# Substitutions in a minibinder against a bacteriocin immunity protein

Target, a bacteriocin immunity protein from Gammaproteobacteria: MSNKSILERLLIEIKKYEAAPKDRDEFAARFTSAIEALEAIPYSVLQESRDWQYRIEMEGYFNEEGFESENEVVIPKLKNWVRDLIQKYS

Starting binder, 70 residues: SDEDFIADLGLMVAKIERKIKEKNASEEIVQIFDRIKELFDKVDNGQKSNDILNEIFALLLEVREKLKAQ

The predicted pose of the binder on its target:
């Protein structure tokens, strides 16, 4: 499967999660798997994806403790990051 | 970016600090949180690594579980 196909599928999954945020740990795992399936990408991209994984996993932790969700700010940035990867590494 | 991530992590650490004070957390929990702050300071000073981040998140989980138990 090409980098473009993997990333376009990931973008669809992110949009679905944005519209109905649920099963966050499953979403985080799918995100990680998609990035790991990419070929010929710089290590810095892998490290950036790890940072995004941390952000995704932490939002649910804090929602359970009554903190405000920042998904409305974080998820648009994540979509833009993925679009940039499509442009650069497809 | 690293800067955006570090800012987000710092906000998270600050939120947990407020919860610890609000709940009058035990000395054990305070000590764990002090370790979290020490590790975050390293990240903020250019020592960001997966090992340090994994330890921060493991300690955050421990704080949550101990706060629930107290």

The target site was largely helical, combining hydrophobic side chains (Y54, M58, Y61, F62) with charged ones (D51, R55, E65), beside a loop carrying F67 and E70. The binder engaged it through helices 1 and 3. All structures and binding effects described here were computed, not measured.

Each mutant was made from and compared with the baseline, the best design up to that point. Residues belong to the binder unless assigned to the target.

## K15R

K15R produced predicted binding roughly equivalent to the baseline's. In helix 1, K15 had rested against target F67 and formed a salt bridge with target E70. Arginine kept that bridge and reached target E59 and the E68 backbone, but left F67. The exchange brought no clear benefit, and lysine was retained.

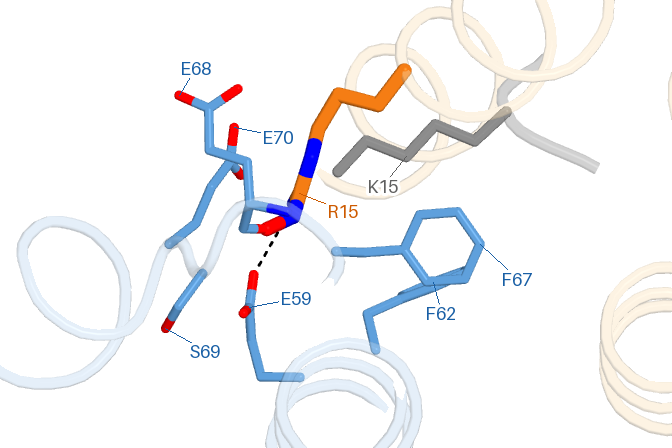
K15R near target E59, F67, E68 and E70, with the old side chain gray, the new one orange and target residues blue. The close-ups each come from a single predicted structure, whose polar contacts are dashed; the discussion ignores those that don't recur across predictions.

## K15V

Modelled engagement of the target by the K15V mutant waned. No reliable bound structure emerged, but short, uncharged valine cannot replace the salt bridge to target E70, a plausible cause.

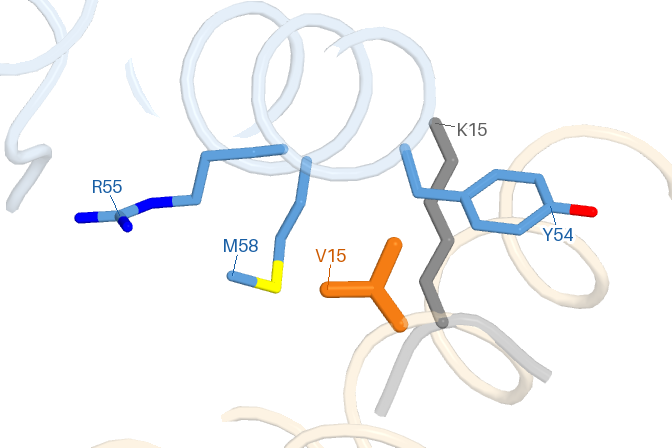
K15V, with the old binder overlaid on the new pose near target Y54, R55 and M58.

## F5Y/K15Y

Versus the baseline, F5Y/K15Y was predicted to be the weaker binder. F5, in helix 1, had lain against target D51, Y54 and R55. The mutant added a hydroxyl there and removed the charge at position 15. Its placement was uncertain, and the two effects could not be separated.

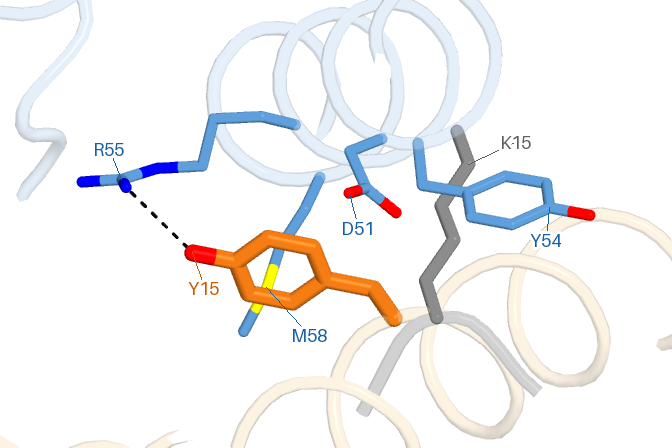
K15Y, with the old binder overlaid on the new pose near target D51, Y54, R55 and M58.

## K15L/N50D

The K15L/N50D mutant was dropped, with worse computed binding. Leucine could not pair with target E70, while aspartate put a charge in helix 3 where N50 had hydrogen-bonded to target Q47. The model gave no dependable geometry to show which mattered.

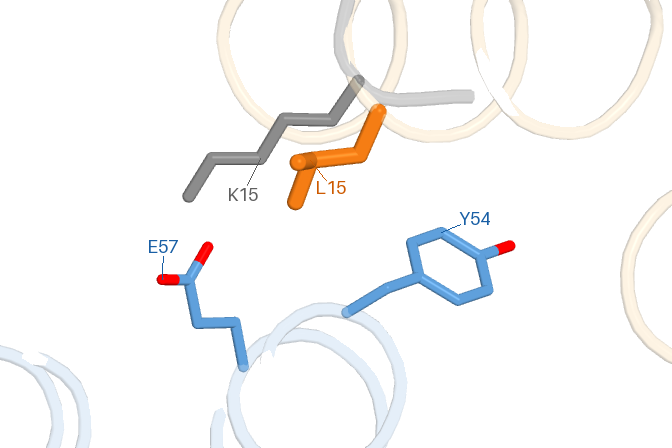
K15L, with the old binder overlaid on the new pose near target Y54 and E57.

## N50V

N50V made predicted binding essentially no different. Valine gave up the hydrogen bond to target Q47 and only grazed target R50 and Y54, suggesting that this bond was dispensable. The baseline kept N50.

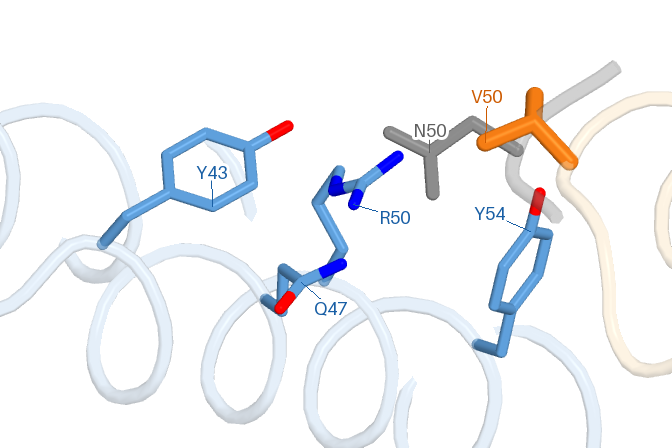
N50V beside target Y43, Q47, R50 and Y54.

## D8K

The D8K substitution reduced predicted affinity. In helix 1, D8 had formed a salt bridge with target R55. Reversing the charge presumably turned attraction into repulsion, although the resulting complex was too uncertain to confirm this.

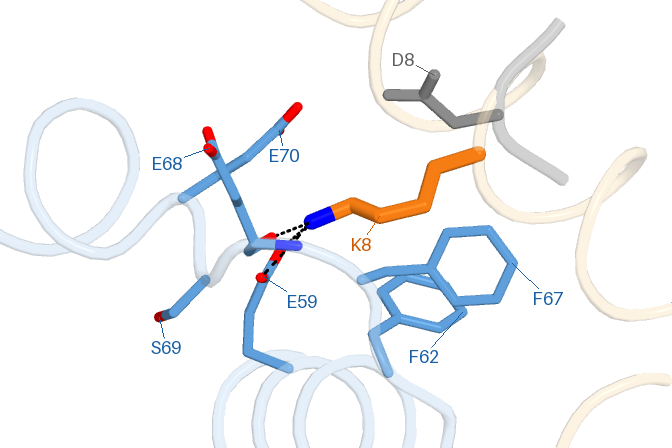
D8K, with the old binder overlaid on the new pose near target E59, F62, F67 and E70.

## F5L/K15L

Compared with the baseline, F5L/K15L produced looser modelled binding. It removed both the ring next to target Y54 and the charge facing target E70, and yielded no trustworthy pose. The result matched those of the earlier mutants lacking a positive residue 15, though F5L could have contributed.

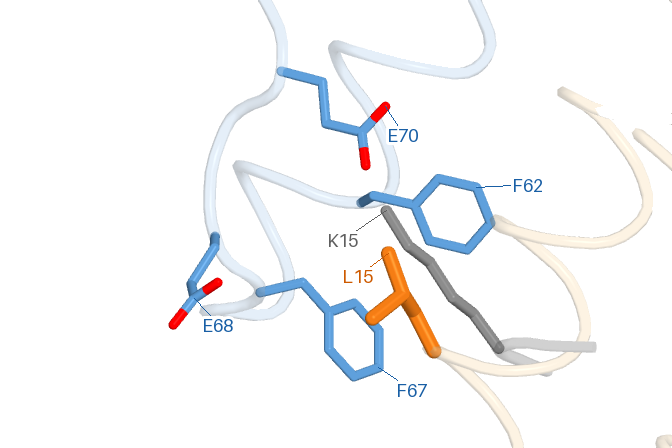
K15L beside target F62, F67, E68 and E70.

## D8E/L53F

Predicted engagement by the D8E/L53F mutant weakened. Glutamate lengthened the acid paired with target R55, and phenylalanine enlarged a helix 3 residue that had touched target Y54. Either might have disturbed the fit, but the new contacts could not be assigned.

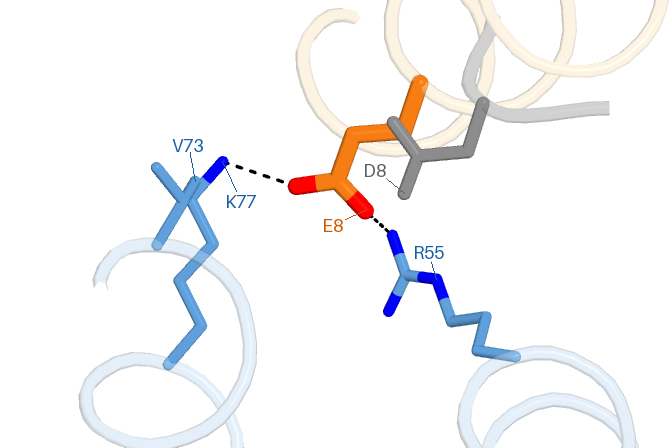
D8E beside target R55, V73 and K77.

## L60I

The L60I mutant was expected to bind about as well as the baseline. Both isomers contacted target M58 from helix 3, so this position appeared tolerant of altered branching. Leucine stayed.

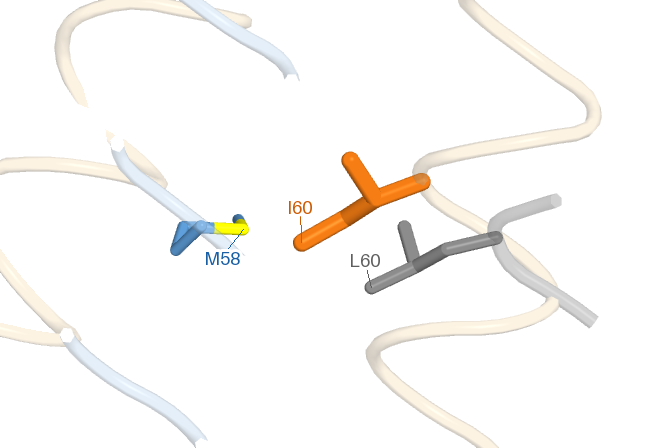
L60I beside target M58.

## D2Y

The D2Y mutant was set aside, as it bound worse in the prediction. D2, at the start of helix 1, had sat near the like charge of target D51, so removing it might have helped. The old contacts did not explain the loss, and the new ones were unresolved.

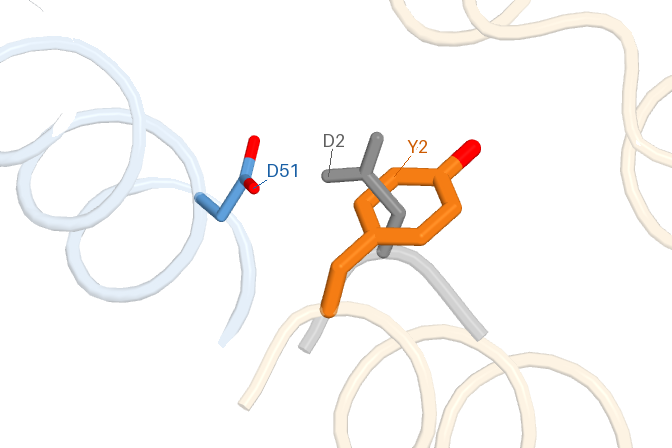
D2Y beside target D51.

## F5L/L53M

F5L/L53M made computed binding stronger and became the baseline. L5 still met target D51 and R55 but no longer Y54, and M53 made no persistent target contact. The binder shifted, letting D4 form salt bridges with target R55 and K77 and bringing M12 against target R55. D2 moved away from target D51, while the K48 bridge to that residue and the N50 hydrogen bond to target Q47 were lost. The gain may have come from this repositioning, but neither substitution was tested alone.

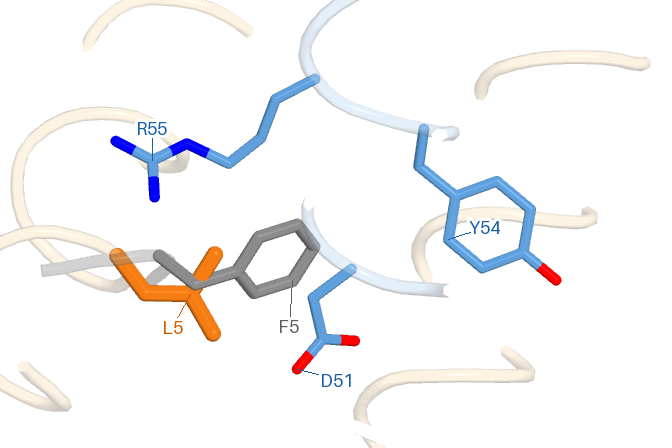
F5L beside target D51, Y54 and R55.

## L61R

The L61R substitution was approximately neutral for predicted affinity and was not kept. In helix 3, L61 had contacted target Y54 and M58. Arginine instead formed a salt bridge with target E57 and a backbone hydrogen bond with target Y61. The binder shifted and D4 lost its salt bridges, so gains and losses may have cancelled.

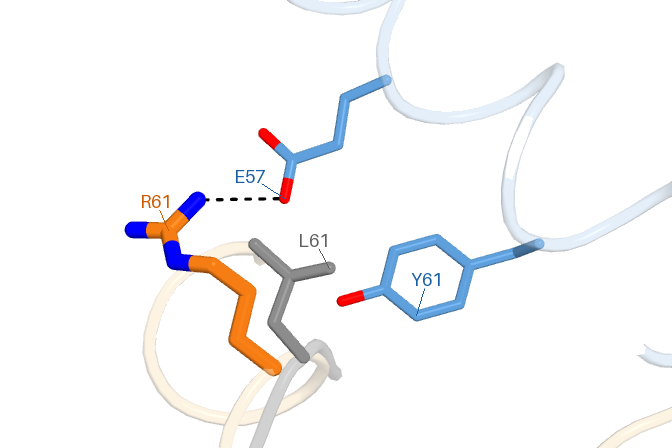
L61R, with the old binder overlaid on the new pose near target E57 and Y61.

## M12E

M12E produced far looser predicted binding than the baseline. From the middle of helix 1, M12 had nestled among target R55, M58 and F62. The mutant could not be placed reliably, but burying a carboxylate against this largely nonpolar patch would likely be costly.

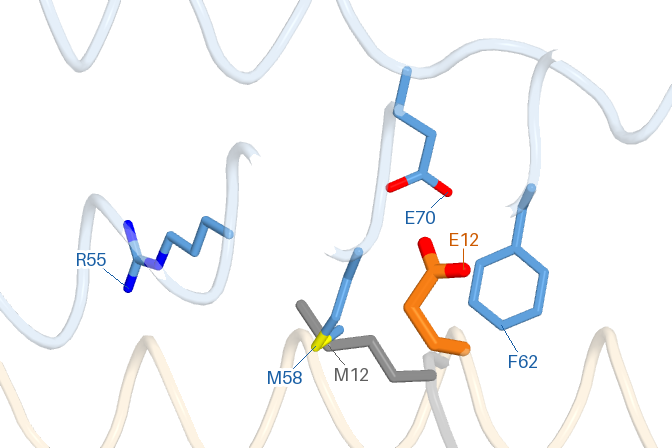
M12E beside target R55, M58, F62 and E70.

## L5F/L61F

Computed engagement by the L5F/L61F mutant declined. F5 regained target Y54, whereas F61 left target Y54 and M58 and merely brushed target Y61. The binder shifted, returning D2 toward target D51 and breaking the D4 salt bridges. L61R had shown those last two changes without a net penalty, so they were probably not the whole explanation.

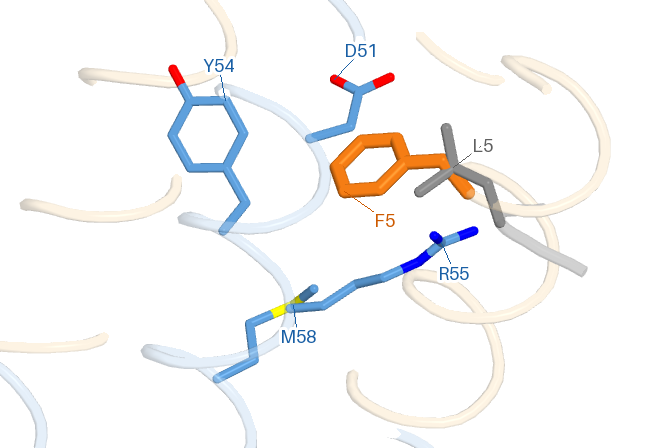
L5F beside target D51, Y54, R55 and M58.

## R18Y

Versus the baseline, R18Y was predicted to be much the stronger binder, and it was carried forward with F5L/L53M. Both arginine and tyrosine lay against target F67 from late in helix 1, so no new partner accounted for the gain. An aromatic ring may simply have suited that phenylalanine better than a flexible, charged chain.

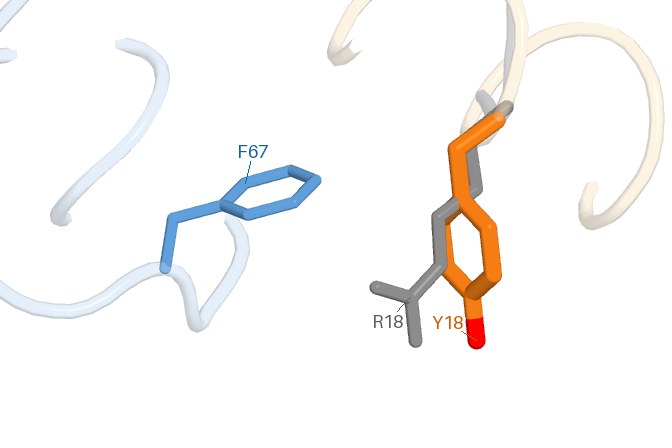
R18Y beside target F67.

## F57W

The F57W mutant became the new baseline, with better modelled binding. In helix 3, F57 had contacted only target Y54. The larger indole spread across target D51, Y54 and R55 and hydrogen-bonded to D51, which a phenyl ring cannot do. This apparently outweighed losing the K19 hydrogen bond to the target E65 backbone and the L61 contact with target M58.

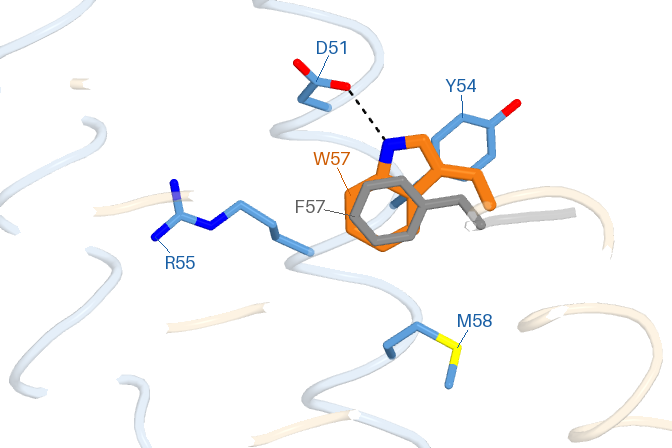
F57W beside target D51, Y54, R55 and M58.

## L5R

L5R made predicted binding far weaker. Arginine formed a salt bridge with target D51, but leucine's packing against target D51 and R55 disappeared, as did the D4 bridges to target R55 and K77. The new ion pair seemed a poor exchange, perhaps also because it brought positive charge near target R55.

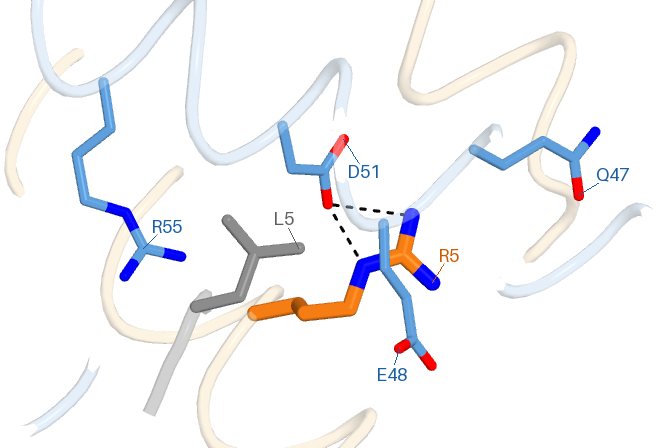
L5R beside target Q47, E48, D51 and R55.

## F5L/R18Y/L53M/F57W

The best design overall carried these four substitutions and was predicted to bind far better than the start.

Final sequence: SDEDLIADLGLMVAKIEYKIKEKNASEEIVQIFDRIKELFDKVDNGQKSNDIMNEIWALLLEVREKLKAQ

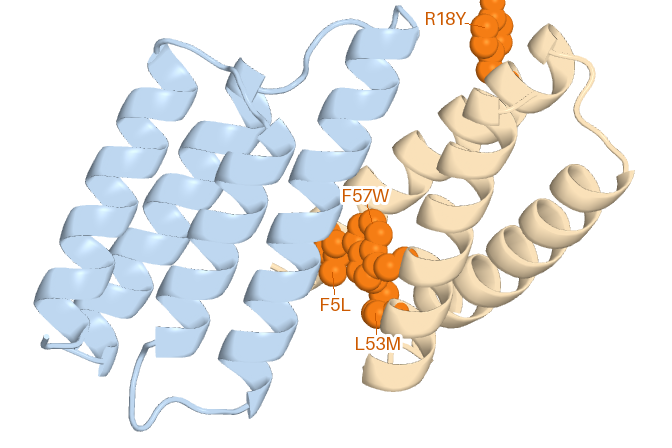
The final complex, with the target pale blue, the binder pale orange and the F5L/R18Y/L53M/F57W side chains as orange spheres.

Against this target, the predictions favored a hydrophobic center with aromatic residues and complementary charges around it. The binder did best with methionine at position 12 against target M58 and F62, tyrosine at 18 against target F67, and tryptophan at 57 across target D51, Y54 and R55. Aspartates at 4 and 8 served target R55, the former also reaching target K77, and lysine or arginine at 15 served target E70. Leucine at 5 was favored together with methionine at 53, while N50V, L60I and L61R were tolerated.

The predictions most strongly disfavored an acid at 12 or arginine at 5. They also argued against reversing the charge at 8, removing it at 15, or placing tyrosine at 2. An added salt bridge did not by itself improve predicted binding when existing packing was given up.